Mutating a nanobody against a mycobacterial DUF222 protein

The target is a DUF222 domain-containing protein from Mycobacteriaceae, possibly a single domain of it. The site considered here is a mostly helical surface with an adjoining loop.

Target sequence: MGHDRLQAREAREQQRLENAYLELLKMAERVGQWAQMVYPVAQSGEPPATPLPSLELQADTAALVAAFGTDEVREMAEAWQSVVKQMITAAELVAWEEADPSGRRLSGISQRAIIHQLRPEEKRTRDALGAQVRSELAFGYRSTRVPTGVTRSYTIQPEQGPPTDEST

Starting nanobody (VHH): QVQLVESGGGLVQAGGSLRLSCAASGSISSIKFMGWYRQAPGKERELVAAIVYPFLETYYADSVKGRFTISRDNAKNTVYLQMNSLKPEDTAVYYCAAFADGEKYFYWGQGTQVTVSS

A model of the two together, with the target as the first chain:
């Protein structure tokens, strides 16, 4: 494989990752706006909440992250998405719970209370995901390695525990 | 407007099994919930099992958990209740229900009798 082909391949792979991460950040912002506004106790009489992005669009974004993201970003995205799915389910159940002629609940607390408990978890997981994504966009994924006998240019310090993992 | 049609009730011995079906038709695109309620004589109608959209999560009353299974045929908008290890306490009229969020409205079937003899 020639030098020019390797550089071109690496540039395409980096661009795919960057595109996946930008789509993820956009999705996270839109979902987060919905999550902060869905059934807000203090905001009675506001215009309808920002619509949740479609589940198809959310799945498309997840597929990009699965294909091109790092293990850390994939794990954090899964954690955030798990909270989002619980919020979506609770939101669908609020209207049912309030209309149920038996007055029964599916759990020991109301669906509005569940949403209230989940809202800070959605924000925490979304913020952690965003911080990881922005860090990887700013610093890249390359291990820090000084080329033998060429130049001393350090941008990242990988020296923790076993030394073999990140040397290229 | 949604129409719900139940079928599959009947008489069965304790320990036996039955499968209930509920077919939904009409303006079904707004349905957020499909499930089964039951009402024994002299008692209040109670939720037995439900499927909640969009992730099709299932919920069960404690009294039937492990014995009953709710499932859905996406192609037919039909919900099934598989009832295994039936007990005399399961004797009731079983009603299919659907909830449409945009209308804030429950749709009910006419009910199907399930009788479990000891």

Residues are numbered sequentially along each chain, not by an antibody scheme. Every structure and every effect on binding here is computed, not measured. Mutations are always in the binder, and each mutant is built from and compared with the incumbent, the best design so far.

1. Q: The starting nanobody has no reliable modelled placement, so its contacts are unknown. What do Glu57Asn in CDR2 and Phe99Leu in CDR3 do? A: Predicted affinity is higher, and this mutant becomes the incumbent. Leu99 rests against target Ala95 and Ala99, while Asn57 grazes target Thr89. Leucine plausibly suits that small nonpolar patch, but either mutation could be responsible.

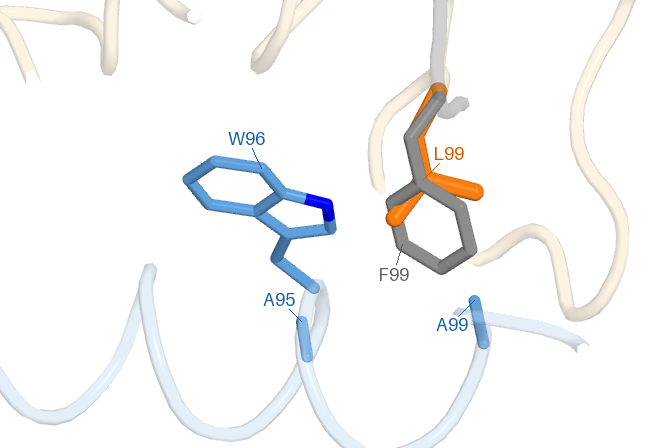
Phe99Leu beside target Ala95, Trp96 and Ala99, with the old side chain gray, the new one orange and target residues blue. The close-ups each come from a single predicted structure, whose polar contacts are dashed; the text follows the consensus of the predictions, so the two can differ.

2. Q: In CDR1, Phe33 lies against target Glu92 and Trp96, and Met34 makes no consistent contact. What follows from Phe33Ile with Met34Val? A: The pair gives higher predicted affinity and is carried forward. Ile33 keeps both contacts and adds target Leu93, while Val34 brushes target Trp96. That tryptophan trades binder Leu47, Ala50 and Val52 for Tyr37, as Leu47 meets target Leu106 and Val52 meets target Glu92. The smaller side chains may let the surfaces settle differently.

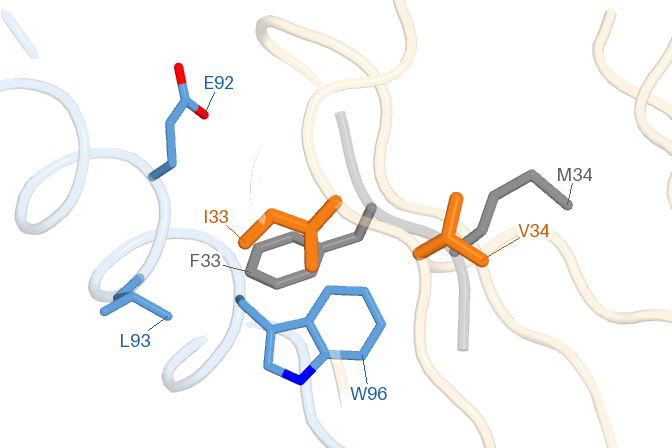
Phe33Ile and Met34Val with target Glu92, Leu93 and Trp96.

3. Q: Ala50 in CDR2 touches target Leu106, and Leu99 covers target Ala95, Trp96 and Ala99. How does Ala50Phe with Leu99Val fare? A: Predicted affinity is far lower, so the incumbent stays. Phe50 reaches target Leu93, Trp96 and Leu106, but Val99 keeps only Trp96, and binder Leu47 loses Leu106. Crowding at 50, shorter reach at 99, or both could explain it.

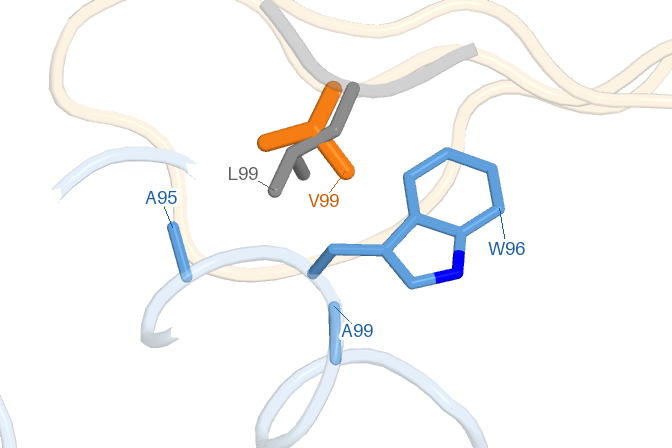
Leu99Val with target Ala95, Trp96 and Ala99.

4. Q: Asn57 hydrogen-bonds to target Thr89, and Phe106 in CDR3 lies against target Trp96, Ala99, Asp100 and Pro101. What about Asn57Asp with Phe106Arg? A: This mutant has lower predicted affinity and is dropped. Asp57 keeps the hydrogen bond. Arg106 bonds to the backbone of target Trp96 and Ala99 but leaves Pro101, while binder Tyr37 and Leu99 lose packing against target Asp100 and Ala99 respectively. Partly burying either new charge may cost more than hydrogen bonding repays.

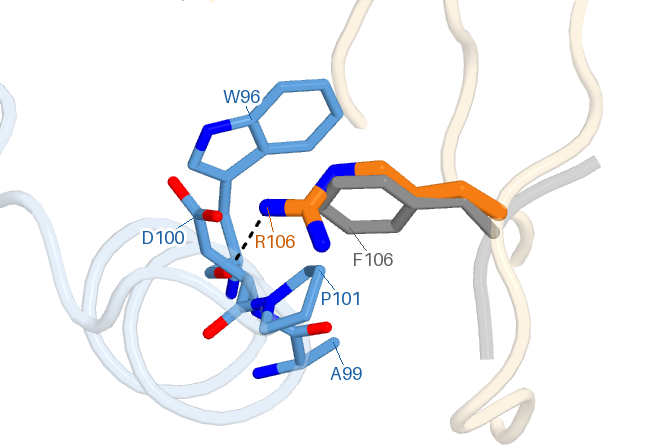
Phe106Arg with target Trp96, Ala99, Asp100 and Pro101.

5. Q: Pro54 in CDR2 sits against target Leu55. What does Pro54Ala do? A: It raises predicted affinity, giving a new incumbent. Ala54 only skims target Leu55, Ile88 and Glu92, so contacts do not explain the gain. Removing proline's backbone constraint may let the loop sit more comfortably.

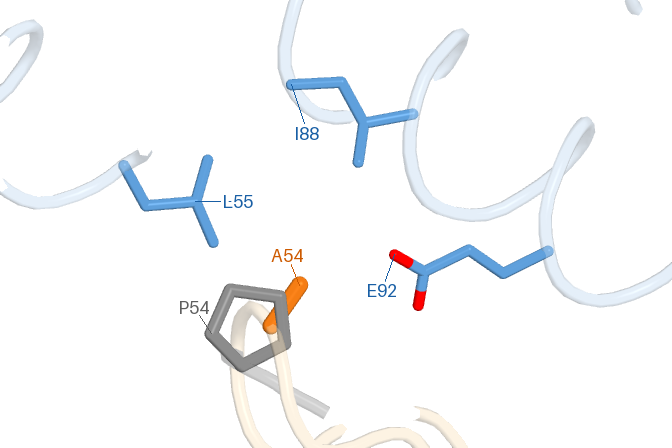
Pro54Ala with target Leu55, Ile88 and Glu92.

6. Q: Tyr59 in CDR2 contacts target Leu93 and Leu106, and Leu99 contacts target Ala95, Trp96 and Ala99. How do Tyr59His and Leu99Tyr compare? A: Predicted affinity falls far below the incumbent's, and neither is kept. His59 loses target Leu106, and Tyr99 loses target Trp96. Both thin the hydrophobic packing, a likely cause, though their shares cannot be separated.

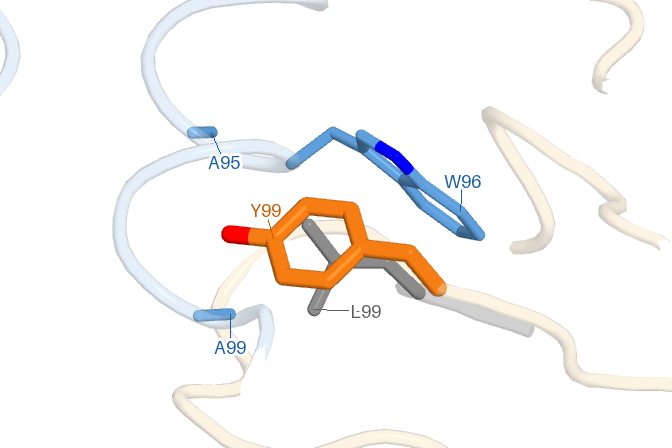
Leu99Tyr with target Ala95, Trp96 and Ala99.

7. Q: Gly35 in CDR1 just reaches target Trp96, which Phe106 contacts along with target Ala99, Asp100 and Pro101. What comes of Gly35Tyr with Phe106Leu? A: Predicted affinity is much lower, and the incumbent stands. The mutant cannot be placed reliably, leaving no contacts to interpret. A large ring replacing glycine might obstruct target Trp96, but Phe106Leu may also contribute.

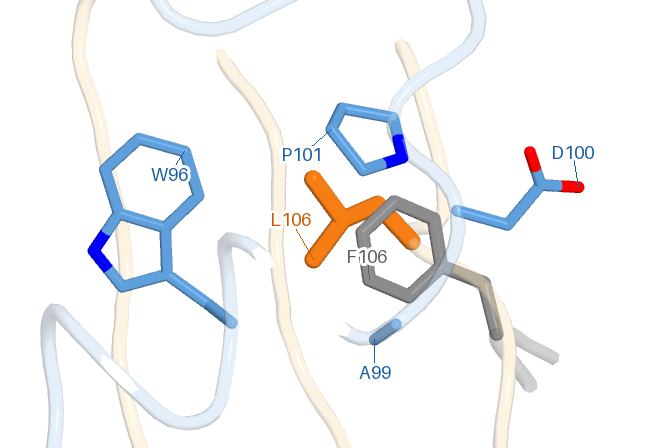
Phe106Leu with target Trp96, Ala99, Asp100 and Pro101.

8. Q: Ile33 nestles among target Glu92, Leu93 and Trp96. What is the effect of Ile33Arg? A: Far lower predicted affinity rules it out. Arg33 forms a salt bridge with target Glu92 and keeps Trp96 but loses Leu93. Binder Val52 also loses Leu93, and Lys32 loses Glu92. New contacts from Ala50 to target Trp96 and Trp108 to target Pro101 do not compensate. Compact nonpolar packing seems to matter more here than charge pairing.

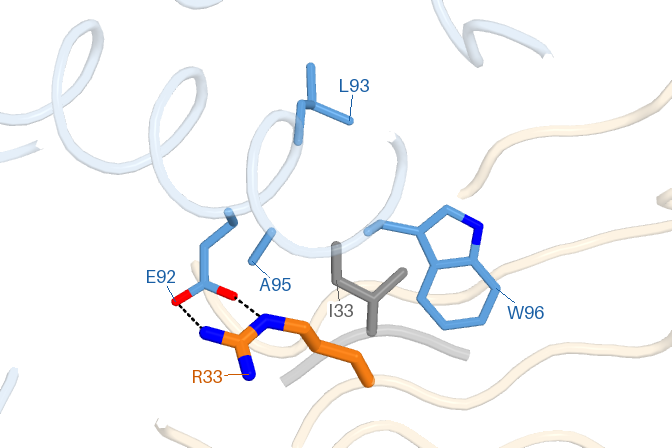
Ile33Arg with target Glu92, Leu93, Ala95 and Trp96.

9. Q: Val34 makes only glancing contact with target Trp96. How does Val34Thr fare? A: Predicted affinity is about the same, and valine stays. Thr34 touches the tryptophan just as lightly. Its similar shape and marginal role at the interface probably make the hydroxyl tolerable.

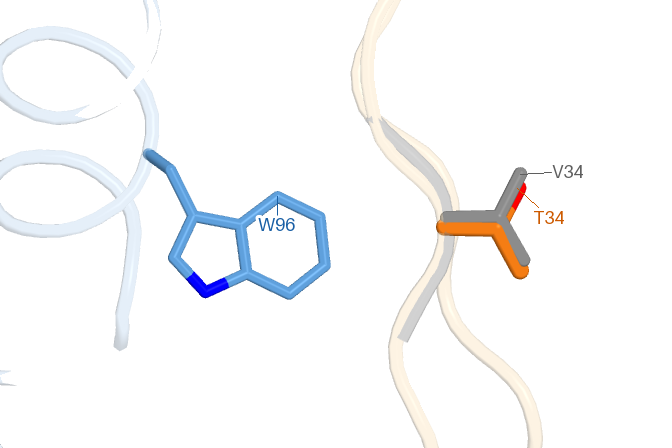
Val34Thr with target Trp96.

10. Q: Tyr59 lies across target Leu93 and Leu106. What happens with Tyr59Gln? A: There is little change in predicted affinity, so tyrosine remains. Gln59 contacts both leucines, and binder Leu47 gains target Trp96. An aromatic ring therefore appears unnecessary here.

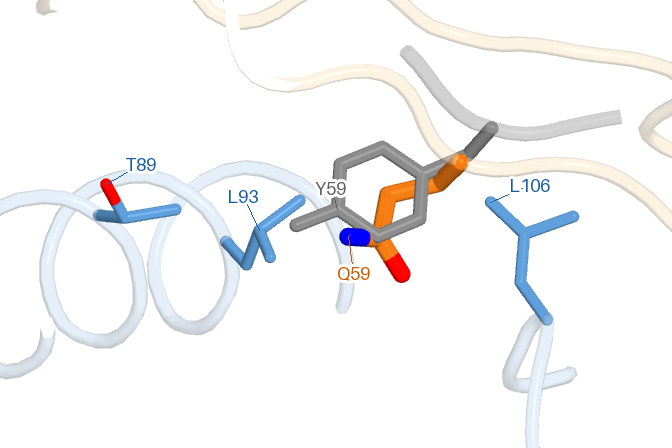
Tyr59Gln with target Thr89, Leu93 and Leu106.

11. Q: Ile33 meets target Glu92, Leu93 and Trp96, while Phe106 spans from that tryptophan to target Pro101. What do Ile33Thr and Phe106Asp do together? A: They leave predicted affinity far lower and are discarded. No dependable bound arrangement emerges. Making both of these nonpolar neighbours of target Trp96 polar may undermine the interface core, although neither mutation is isolated.

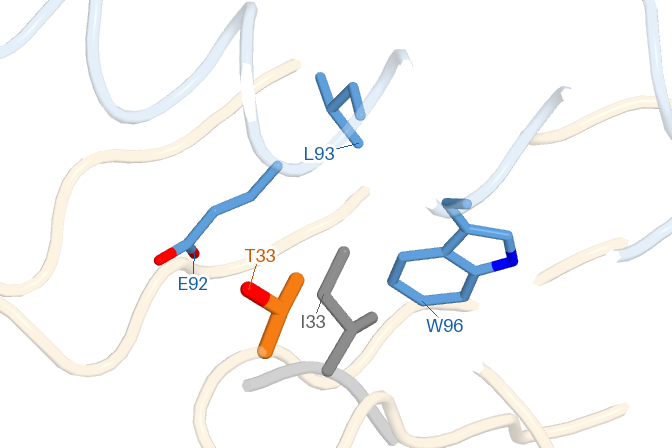
Ile33Thr with target Glu92, Leu93 and Trp96.

12. Q: Lys32 in CDR1 leans on target Glu92, and Phe55 in CDR2 covers target Leu55, Lys85 and Ile88. What about Lys32Arg with Phe55Leu? A: The incumbent holds, as the mutant's predicted affinity is much lower. Arg32 adds a salt bridge to target Glu92, but the binder's new leucine retains only target Lys85. Losing the ring's hydrophobic coverage is a plausible cause, though arginine could share the blame.

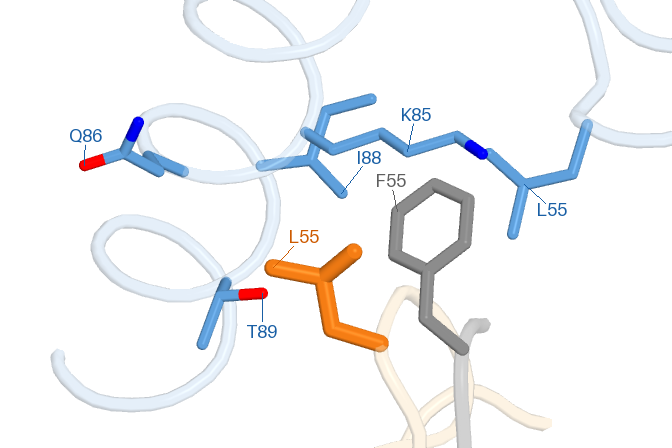
Phe55Leu with target Leu55, Lys85, Gln86, Ile88 and Thr89.

13. Q: Tyr59 touches target Leu93 and Leu106, and Phe106 touches target Trp96, Ala99, Asp100 and Pro101. How does Tyr59Asn with Phe106Pro perform? A: Predicted affinity is sharply lower, and both are rejected. Asn59 keeps both leucines, whereas Pro106 holds only target Ala99. Binder Lys32 gains a salt bridge to target Glu92, and Leu47 reaches target Trp96. The contacts point tentatively to proline, which gives up packing and may distort CDR3.

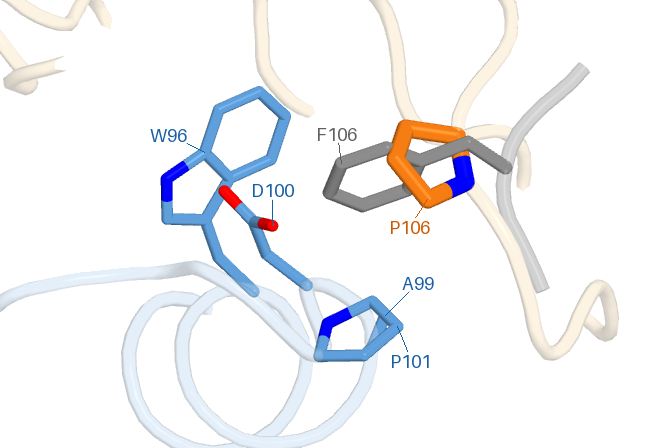
Phe106Pro with target Trp96, Ala99, Asp100 and Pro101.

14. Q: Lys104 in CDR3 grazes target Ala99, part of the patch under Phe106. What results from Lys104Leu with Phe106Tyr? A: Predicted affinity comes out lower, leaving the incumbent in place. Leu104 still makes only faint contact. Tyr106 hydrogen-bonds to target Trp96 and the backbone of Asp100 but loses Pro101, and binder Tyr37 stops packing against Asp100. Accommodating the hydroxyl may disturb nearby packing, though Leu104 could also matter.

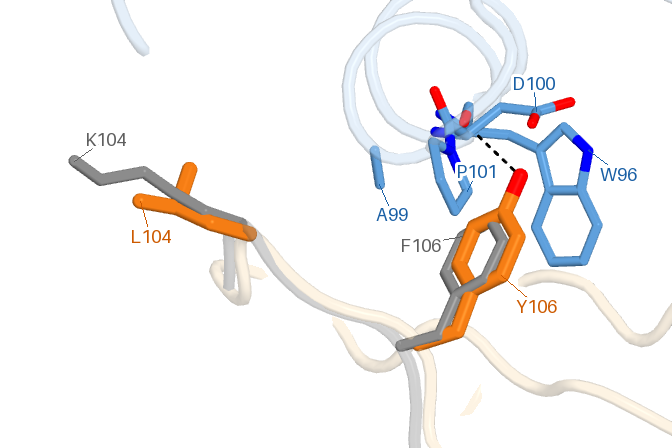
Phe106Tyr and Lys104Leu with target Trp96, Ala99, Asp100 and Pro101.

15. Q: Ala97 in CDR3 lightly touches target Trp96. What does Ala97Tyr do? A: Alanine is retained, because predicted affinity is far lower with tyrosine. Tyr97 presses against target Trp96 and hydrogen-bonds to it, and binder Leu47 also reaches it. However, Tyr37 loses its packing against target Trp96 and Asp100, and Ile33 loses target Leu93. The added bulk probably displaces better contacts.

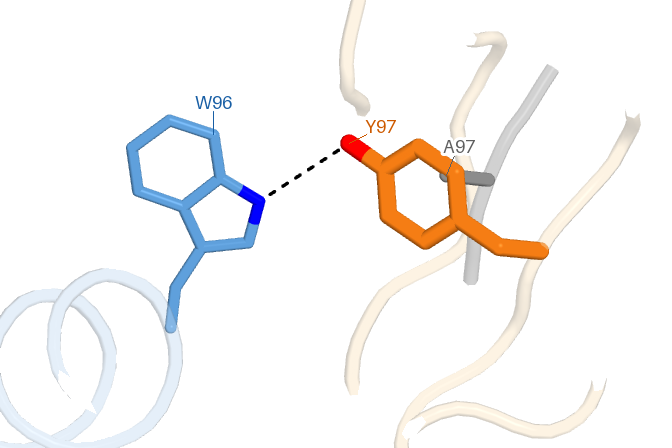
Ala97Tyr with target Trp96.

16. Q: Ala54 skims target Leu55, Ile88 and Glu92, and Phe106 rests on target Trp96, Ala99, Asp100 and Pro101. How do Ala54Met and Phe106His fare? A: The pair lowers predicted affinity and is set aside. Met54 makes fuller contact with the same neighbours, but binder Val52 loses target Glu92. His106 bonds to the backbone of target Trp96 and leaves Pro101. Either bulk at 54 or polarity at 106 could be the cost.

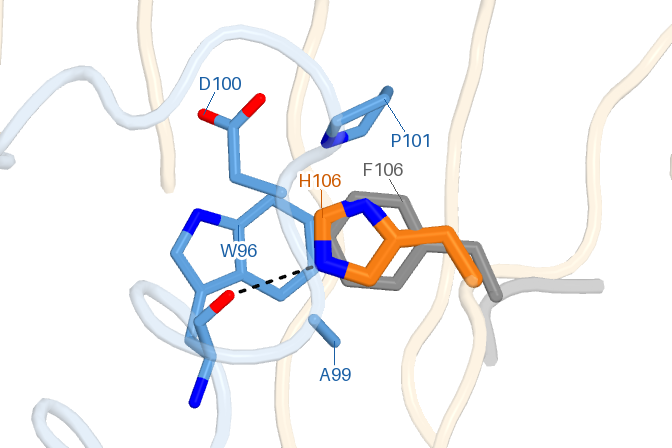
Phe106His with target Trp96, Ala99, Asp100 and Pro101.

17. Q: With Phe106 against target Trp96, Ala99, Asp100 and Pro101, what does Phe106Met do alone? A: Predicted affinity is essentially unchanged, and phenylalanine stays. Met106 keeps all these contacts except Pro101. This suggests that a sizeable nonpolar side chain suffices, and that losing target Pro101 does not by itself explain the earlier declines.

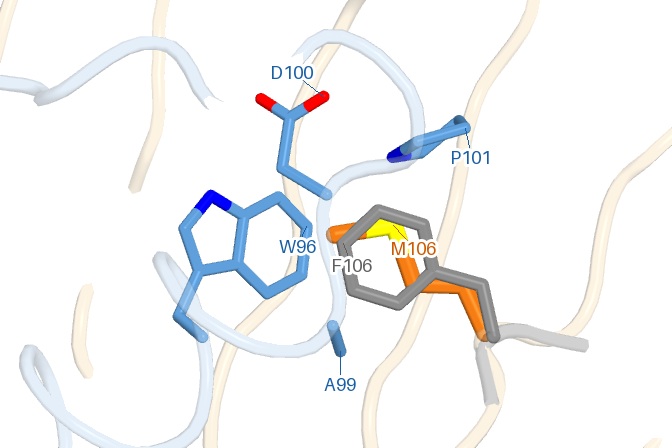
Phe106Met with target Trp96, Ala99, Asp100 and Pro101.

18. Q: Ile33 contacts target Glu92, Leu93 and Trp96, and Phe55 contacts target Leu55, Lys85 and Ile88. What follows from Ile33Thr with Phe55Leu? A: Predicted affinity is much lower, and the mutant is dropped. Thr33 keeps only target Trp96, and the new leucine only target Lys85. Binder Lys104 gains a salt bridge to target Glu46, which apparently cannot offset the lost packing.

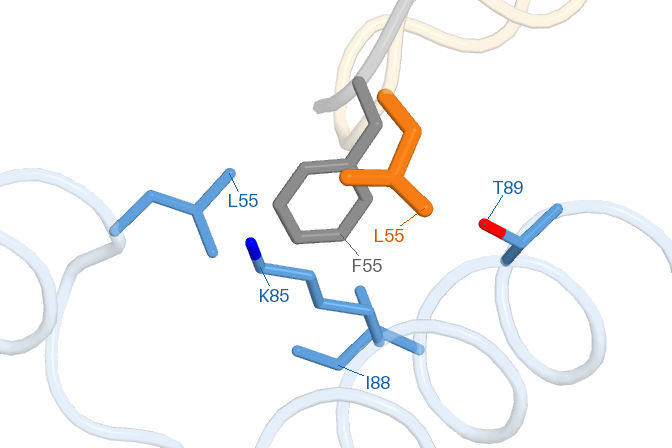
Phe55Leu with target Leu55, Lys85, Ile88 and Thr89.

The best design is mutant 5, carrying Phe33Ile, Met34Val, Pro54Ala, Glu57Asn and Phe99Leu. Its predicted affinity is far higher than the starting nanobody's, and its interface is modelled with moderate confidence.

Final sequence: QVQLVESGGGLVQAGGSLRLSCAASGSISSIKIVGWYRQAPGKERELVAAIVYAFLNTYYADSVKGRFTISRDNAKNTVYLQMNSLKPEDTAVYYCAALADGEKYFYWGQGTQVTVSS

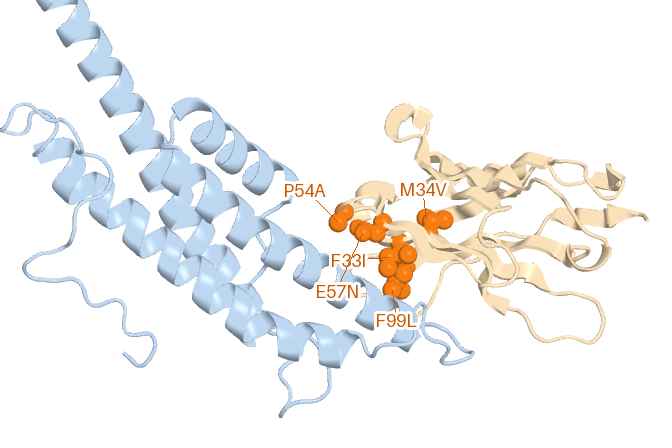
The final complex, with the target pale blue, the binder pale orange and side chains that differ from the start as orange spheres.

The predictions favor well-fitted nonpolar packing around target Trp96 and its helical neighbours. On the binder, that means isoleucine at 33, leucine at 99 and phenylalanine or methionine at 106, with Phe55 covering target Leu55, Lys85 and Ile88. The evidence for binder positions 55 and 99 comes only from paired mutations. Alanine is favored over proline at 54, position 59 accepts tyrosine or glutamine against target Leu93 and Leu106, and 34 accepts valine or threonine. Binder Lys32, Ala50, Val52 and Asn57 add packing. In the framework, Tyr37 meets target Trp96 and Asp100, Leu47 meets target Leu106, and Glu44 forms a salt bridge with target Arg104.

The predictions argue against arginine at 33 and bulk at 97. Less certainly, since these mutations come in pairs, they disfavor large rings at 35 and 50, threonine at 33, and proline or polar residues at 106. Above all, they favor preserving hydrophobic fit over trading it for an extra hydrogen bond or salt bridge.